# Mutating a nanobody against a helical protein surface

A histidine stands beside a pair of phenylalanines on the largely helical site studied here. The target is a ribosomal protein eL8/eL30/eS12/Gadd45 domain-containing protein from Lactobacillaceae, possibly a single domain of it, and the binder is a nanobody. All structures and binding outcomes described here are computed predictions; none is measured.

Target sequence: MINKINNKKQFLNFLGIAQGAGKIISGENTLIMKIKAHQIGFLIIAADAGQATSKKFHDKASSHKIPLNDQFTKKELSHAIGRNRIVMGLQDRGFVNHLIELNQNTKG

Starting nanobody: QVQLVESGGGLVQAGGSLRLSCAASGYTSSIDNYGWYRQAPGKERELVAGIIGDGTDLYYADSVKGRFTISRDNAKNTVYLQMNSLKPEDTAVYYCAAITLDDGRKQYWGQGTQVTVSS

Predicted complex (target, then binder):
């Protein structure tokens, strides 16, 4: 249990790294297009996203079997990446695999 | 208000080793992450290794796993990249970056150090 708080901070820290590497994909329409093209390997949606947006991306993640994290607020996510974002995704396999590992550690 | 200076680059034969250093100065207590990036001619800059948060989480690109090791000496405010079993495809300018998240995300870069691996 003590690792849960550490792991949540590490998830956000790694998003900062992913932003610096230019690997964060944003924009609802862009993400939907890339999800349909099987180009998104990990999704992140703000815990406080509006119901319609939240349902849309949870449904897409489920139907396309895309790992999803929804444990952080818009404020926390935006602070970590330095941009105001409610939803984001990643395509790069290395970053996706690392996020999957970190995501397993944030659930608790 | 963070400055980064890389050193340790050079020419090495394939199979050899180099150790890169990145000395940080300024407001270093605010740094949350360090990363080593590289850029070969005609290619996009790529993240090679990262040391994340308190240093218990490390990231390596698939192309360098098992060969490169990132580490940090907090007393010296220095980050290292130990590069073993070097290959010609590792030839690039290597850049150190620091990321602070205290007041939103900010990223600082060094000037780079050239690594050339001859076959």
């Amino acid at each position: 249990m003590i690792n849960k708080i550490n792991n949540k901070k590490q998830f956000l820290n790694f998003l900062g790294i992913a932003q610096g590497a230019g690997k964060i994909i944003s924009g609802e329409n862009t993400l939907i297009m890339k999800i349909k093209a099987h180009q998104i390997g990990f999704l992140i949606i703000a815990a406080d996203a509006g119901q319609a947006t939240s349902k849309k991306f949870h449904d897409k993640a489920s139907s396309h079997k895309i790992p999803l994290n929804d444990q952080f607020t818009k404020k926390e996510l935006s602070h970590a990446i330095g941009r105001n974002r409610i939803v984001m995704g990643l395509q790069d396999r290395g970053f996706v695999n690392h996020l999957i590992e970190l995501n397993q550690n944030t659930k608790g | 208000q963070v400055q980064l200076v890389e050193s340790g680059g050079g020419l090495v034969q394939a199979g050899g080793s180099l150790r890169l250093s990145c000395a940080a100065s300024g407001y270093t207590s605010s740094i949350d992450n360090y990363g080593w990036y590289r850029q070969a001619p005609g290619k996009e800059r790529e993240l090679v290794a990262g040391i994340i948060g308190d240093g218990t989480d490390l990231y390596y690109a698939d192309s360098v796993k098992g060969r490169f090791t990132i580490s940090r000496d907090n007393a010296k405010n220095t980050v290292y990249l130990q590069m073993n079993s070097l290959k010609p495809e590792d030839t690039a300018v290597y850049y150190c970056a620091a990321i602070t998240l205290d007041d939103g995300r900010k990223q600082y870069w060094g000037q780079g150090t050239q690594v050339t691996v001859s076959s």

Numbering runs sequentially along each chain and follows no antibody scheme. The nanobody's CDR2 loop faces the target's Gln10, Phe14, Phe95 and His98. CDR1 meets Asn13 and Ile17, while CDR3 reaches Gly16, Gln19 and the stretch from His79 to Gly82. Each trial mutates the baseline, meaning the best design so far, and is ranked against it for predicted binding.

## Trial 1: Asp57 to Gly

Changing Asp57 to Gly in CDR2 ranks far lower. The aspartate hydrogen-bonds to the target's His98 and rests against Gln10, and without it the nanobody has no reliable placement. Glycine removes the side chain and loosens the backbone, and either effect could contribute.

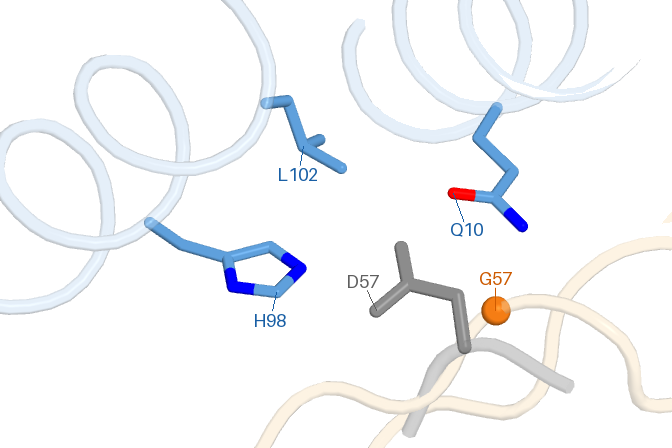
Asp57 to Gly near the target's Gln10, His98 and Leu102, with the old side chain in gray, the new residue in orange and target residues in blue. Dashes in these pictures mark polar contacts in a single prediction; only those that persist from model to model count as bonds in the text.

## Trial 2: Tyr59 to Glu

With Tyr59 changed to Glu, also in CDR2, the design ranks far lower. The tyrosine ring lies against the target's Phe14, Phe95 and His98. The variant's binding geometry is uncertain, but a charged carboxylate is probably a poor substitute on such an aromatic surface.

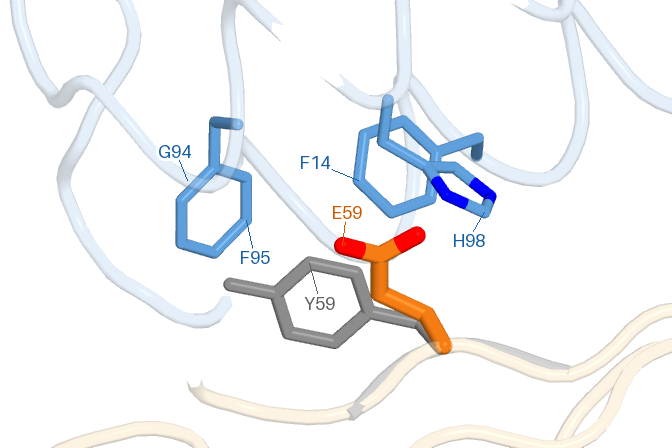
Tyr59 to Glu, overlaid on the baseline pose, with the target's Phe14, Gly94, Phe95 and His98.

## Trial 3: Gly104 to Leu

Mutating Gly104 to Leu in CDR3 gives a far lower rank. The glycine only grazes the target's His79, yet the variant cannot be placed with confidence. Lost contacts do not explain this; the loop may need a backbone shape that glycine permits, or lack room for leucine.

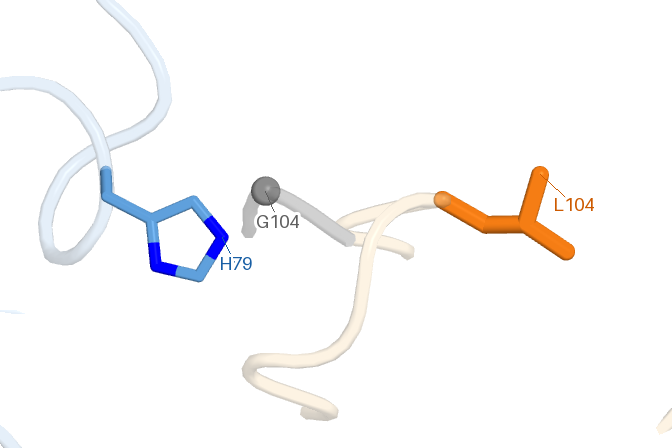
Gly104 to Leu, overlaid on the baseline pose, with the target's His79.

## Trial 4: Asp32 to Phe

The CDR1 mutation Asp32 to Phe ranks lower. The aspartate brushes the target's Asn13, whereas the ring finds no lasting partner. Framework residues gain polar contacts, including a salt bridge from Glu44 to the target's Lys23, but the nanobody's Arg105 loses its hold on Gly16, Gln19 and Ile81. The interface appears to shift unfavorably, and the starting design remains the baseline.

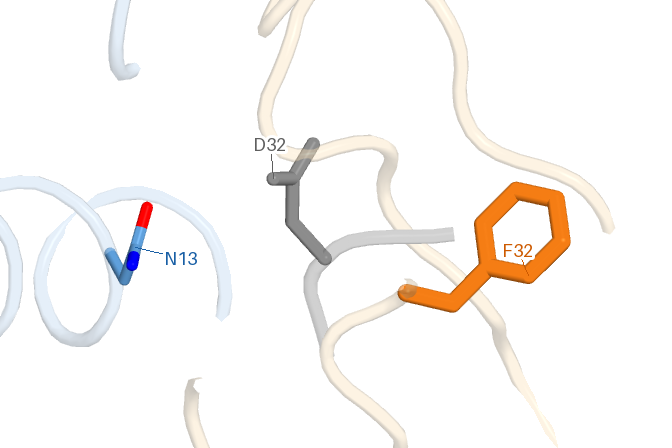
Asp32 to Phe beside the target's Asn13.

## Trial 5: Arg105 to Phe

Changing Arg105 to Phe in CDR3 ranks higher. The arginine hydrogen-bonds to the backbone of the target's Gly16 and touches Gln19, Ile81 and Gly82. Phenylalanine gives up that bond but lies against Gly16, Gln19, Gly20, Ala80 and Ile81, while its backbone bonds to that of His79. Glycines leave a helix surface open, which plausibly suits a flat ring. Although the nanobody's Asp57 slips away from Gln10, this design becomes the baseline.

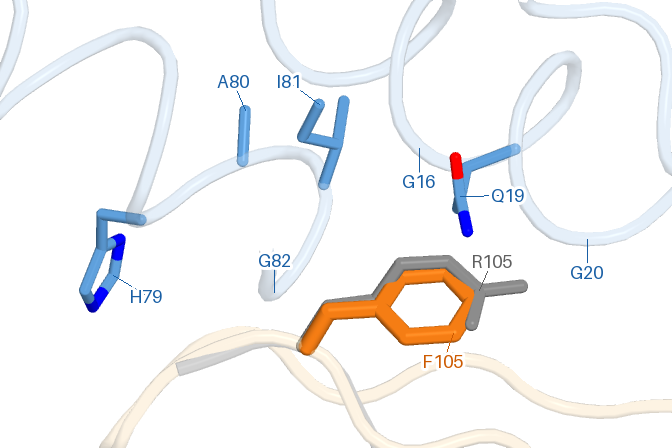
Arg105 to Phe among the target's Gly16, Gln19, Gly20 and His79 through Gly82.

## Trial 6: Tyr59 to Phe

The design ranks higher with Tyr59 changed to Phe. The ring keeps the target's Phe14, Phe95 and His98 and now also meets Gly94, while framework Tyr37 picks up the target's Gly20. The tyrosine hydroxyl had no evident bonding partner on the target, so removing it may let the ring settle closer. Phe59 is carried forward.

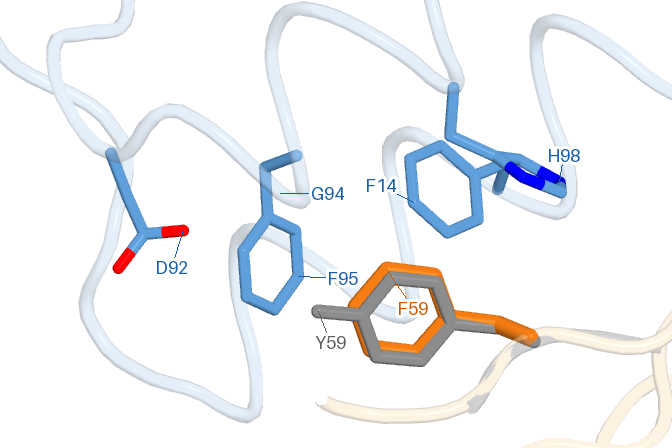
Tyr59 to Phe with the target's Phe14, Asp92, Gly94, Phe95 and His98.

## Trial 7: Asp32 to Asn and Asp103 to Gly

Together, Asp32 to Asn in CDR1 and Asp103 to Gly in CDR3 rank higher. Asn32 turns a glancing contact with the target's Asn13 into a hydrogen bond, and position 103 loses its faint contact with His79. The nanobody's Tyr37 trades packing at Gly20 for a bond to the Ala21 backbone, and its Leu101 moves from Asn13 and Ala80 to His79. The new bonds, reduced negative charge or a freer loop could each help, so neither mutation can be credited alone. Both enter the baseline.

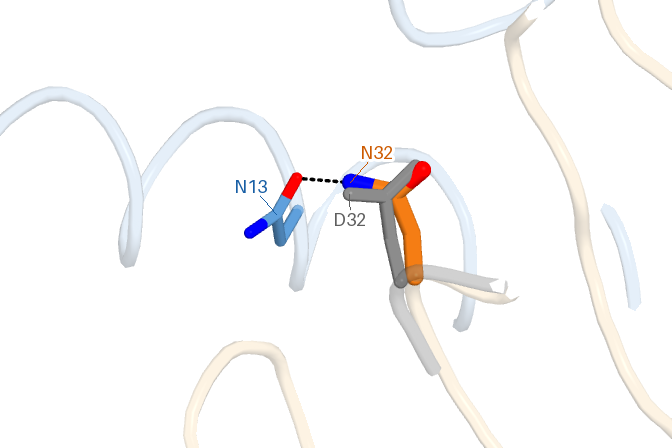
Asp32 to Asn beside the target's Asn13.

## Trial 8: Asp57 to Asn

Replacing Asp57 with Asn ranks lower. The amide still hydrogen-bonds to the target's His98, and it also bonds to and lies against Gln10, so the contacts alone do not explain the drop. Charge may be the difference: a carboxylate is the stronger acceptor, especially if the histidine is protonated.

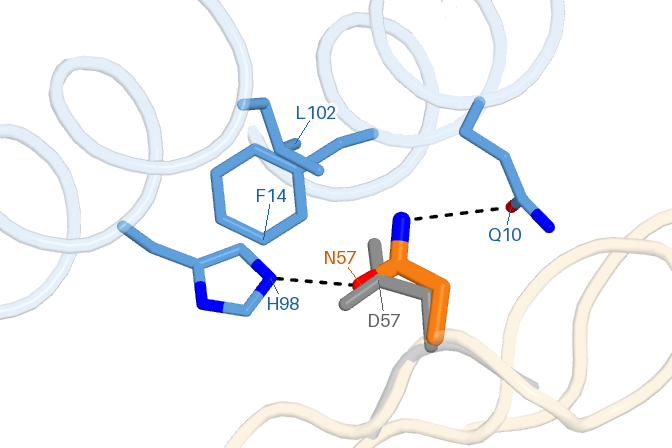
Asp57 to Asn with the target's Gln10, Phe14, His98 and Leu102.

## Trial 9: Asn32 to Ser

Mutating Asn32 to Ser leaves the rank about level. The shorter serine only skims the target's Asn13, to which asparagine makes a hydrogen bond. That bond therefore seems to contribute little, and the baseline keeps Asn32.

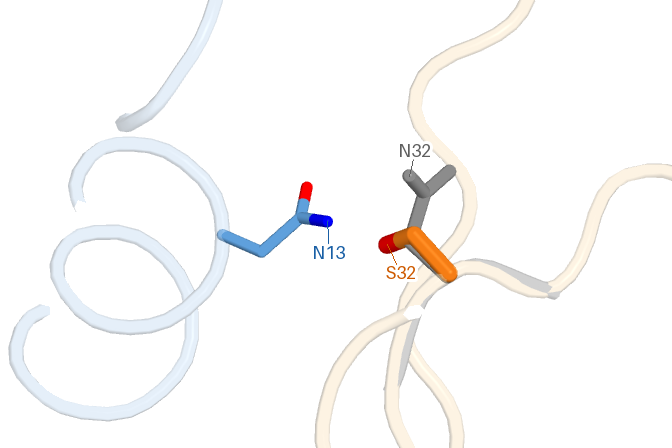
Asn32 to Ser beside the target's Asn13.

## Trial 10: Asn33 to Arg

With Asn33 changed to Arg in CDR1, the design ranks far lower. The asparagine bonds to the backbone of the target's Asn13 and nestles against that residue and Ile17. No dependable arrangement emerges for the variant, perhaps because a long, charged side chain cannot fit so near the helix.

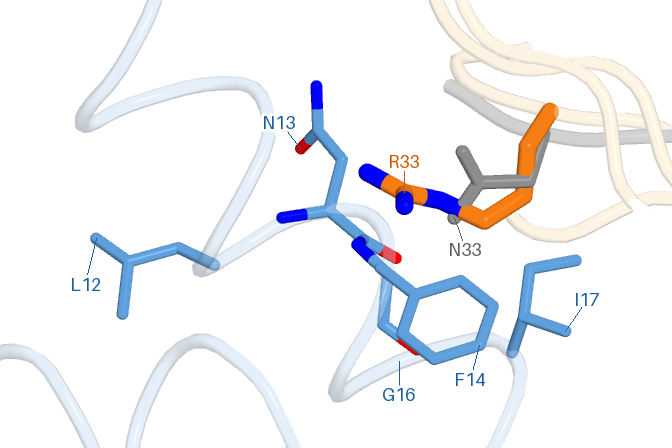
Asn33 to Arg, overlaid on the baseline pose, with the target's Leu12, Asn13, Phe14, Gly16 and Ile17.

## Trial 11: Asn32 to His and Thr56 to Tyr

Combining Asn32 to His with Thr56 to Tyr in CDR2 ranks lower. His32 makes no persistent target contact, and Tyr56 leans on the target's Gln10 where threonine hydrogen-bonds to it. The nanobody's Asn33 also loses its bond to the Asn13 backbone, though it still bonds to that residue, and Tyr37 loses its bond to Ala21. The larger side chains may disturb this polar network, but their effects cannot be separated.

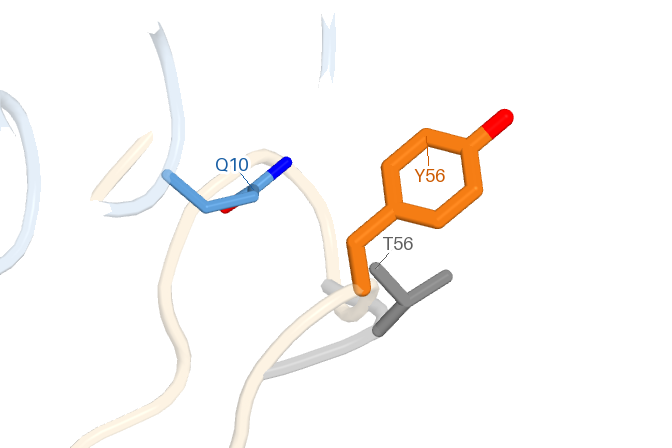
Thr56 to Tyr beside the target's Gln10.

## Trial 12: Asn32 to Asp and Leu58 to Val

Asn32 to Asp, paired with Leu58 to Val in CDR2, ranks about the same. Asp32 reverts to a light touch on the target's Asn13, and valine, like leucine, scarcely reaches His98. Nearby contacts reshuffle, with the nanobody's Ile52 exchanging Phe14 for Gln10. The result again suggests that the Asn32 bond is dispensable, and neither mutation is kept.

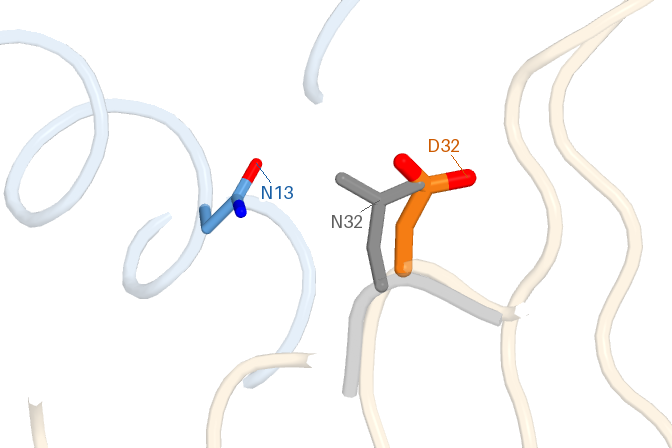
Asn32 to Asp beside the target's Asn13.

## Trial 13: Leu101 to Gly

Changing Leu101 to Gly in CDR3 makes little difference to the rank. Leucine rests on the target's His79, while glycine reaches it through a backbone hydrogen bond. Either the side chain adds little or the bond compensates for it. Leu101 stays.

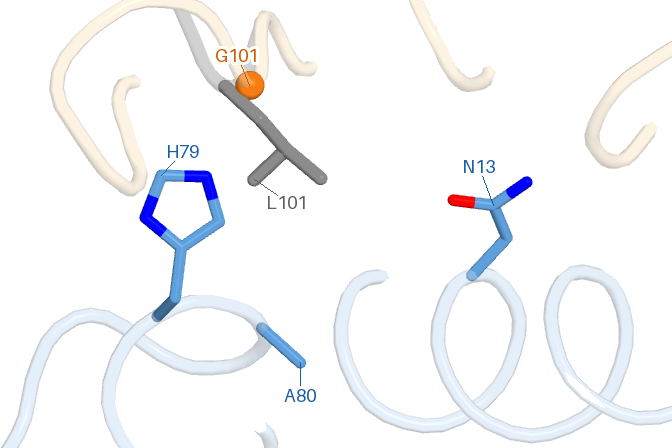
Leu101 to Gly with the target's Asn13, His79 and Ala80.

## Trial 14: Asp57 to Gly

On the current baseline, Asp57 to Gly ranks far lower. The bond to the target's His98 disappears, glycine only brushes Gln10, and the neighboring Thr56 loses its own bond to Gln10. The aspartate thus appears to steady this part of CDR2 as well as engaging the histidine.

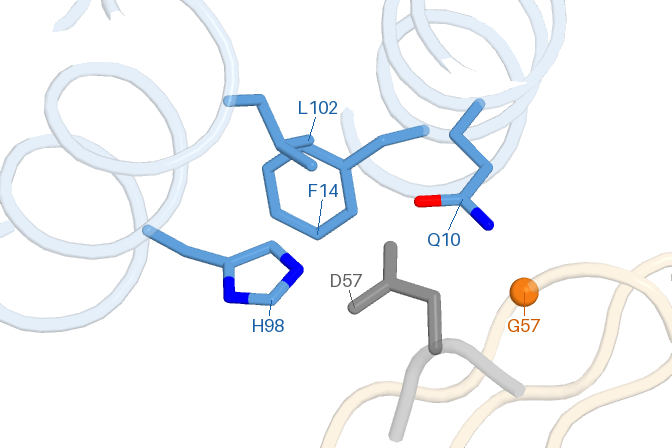
Asp57 to Gly with the target's Gln10, Phe14, His98 and Leu102.

## Trial 15: Phe59 to Ser

A far lower rank follows from mutating Phe59 to Ser. The ring spans the target's Phe14, Gly94, Phe95 and His98, and without it the position of the nanobody becomes uncertain. Serine is probably too small and polar to cover this patch.

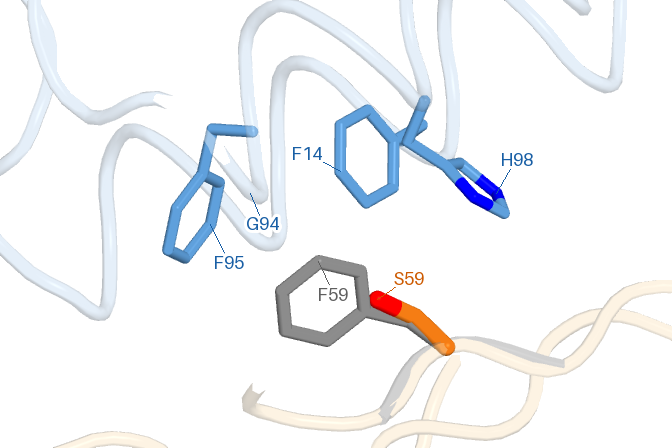
Phe59 to Ser, overlaid on the baseline pose, with the target's Phe14, Gly94, Phe95 and His98.

## Trial 16: Phe59 to Ile

Changing Phe59 to Ile ranks far lower. Isoleucine still reaches the target's Phe14, Phe95 and His98 but misses Gly94. Since tyrosine is tolerated without that contact, the likelier cause is shape: a branched aliphatic group cannot reproduce a ring's broad, flat surface.

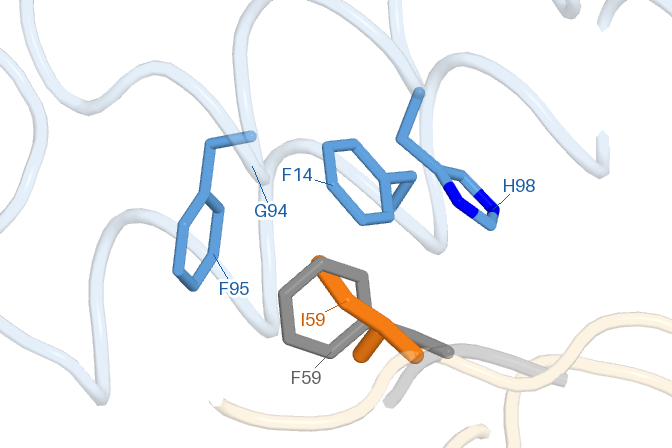
Phe59 to Ile with the target's Phe14, Gly94, Phe95 and His98.

## Trial 17: Asp57 to Gly and Phe59 to Val

The combination of Asp57 to Gly and Phe59 to Val ranks far lower. Gly57 loses the bond to the target's His98, and Val59 keeps Phe14 and His98 but falls short of Gly94 and Phe95. New CDR3 contacts with Ala80 do not make up the difference. Gly57 alone causes a large drop, so valine's share is unknown.

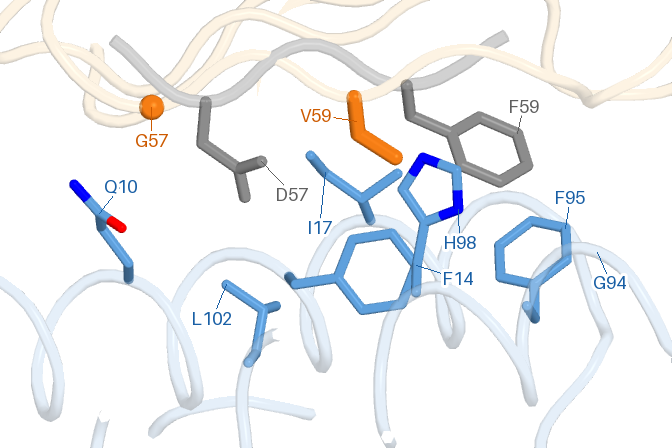
Phe59 to Val and Asp57 to Gly with the target's Gln10, Phe14, Gly94, Phe95 and His98.

## The resulting design

The best design is the baseline set in trial 7, carrying Asp32 to Asn, Tyr59 to Phe, Asp103 to Gly and Arg105 to Phe. It ranks far higher than the starting nanobody for predicted binding, and its interface is modelled with confidence.

Final nanobody: QVQLVESGGGLVQAGGSLRLSCAASGYTSSINNYGWYRQAPGKERELVAGIIGDGTDLFYADSVKGRFTISRDNAKNTVYLQMNSLKPEDTAVYYCAAITLDGGFKQYWGQGTQVTVSS

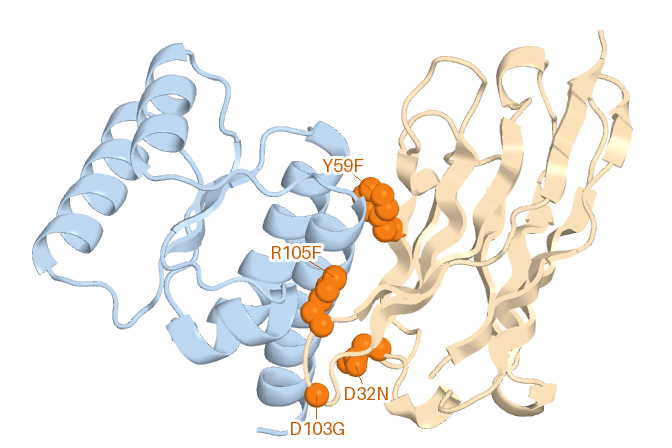
The whole final complex, with the target in pale blue, the nanobody in pale orange and side chains that differ from the start as orange spheres.

## What this target wants from a binder

The predictions favor an aromatic ring at nanobody position 59, preferably phenylalanine, against the target's Phe14, Gly94, Phe95 and His98. Beside it, position 57 does best as aspartate bonded to His98. At position 105, phenylalanine is preferred to arginine over the target's Gly16, Gln19 and Ile81.

The modelled interface also uses compact polar residues, with the nanobody's Asn33 bonded to the Asn13 backbone and Thr56 to Gln10. Framework residues Tyr37 and Leu47 contribute contacts but are untested. Position 32 accepts small polar side chains, position 101 tolerates glycine, and Gly103 is supported only as part of a paired change.

The predictions argue against losing the ring at 59 or the carboxylate at 57, and against adding bulk at 32, 33 or 104. They also caution against judging by contacts alone, since a variant can gain hydrogen bonds and still rank lower.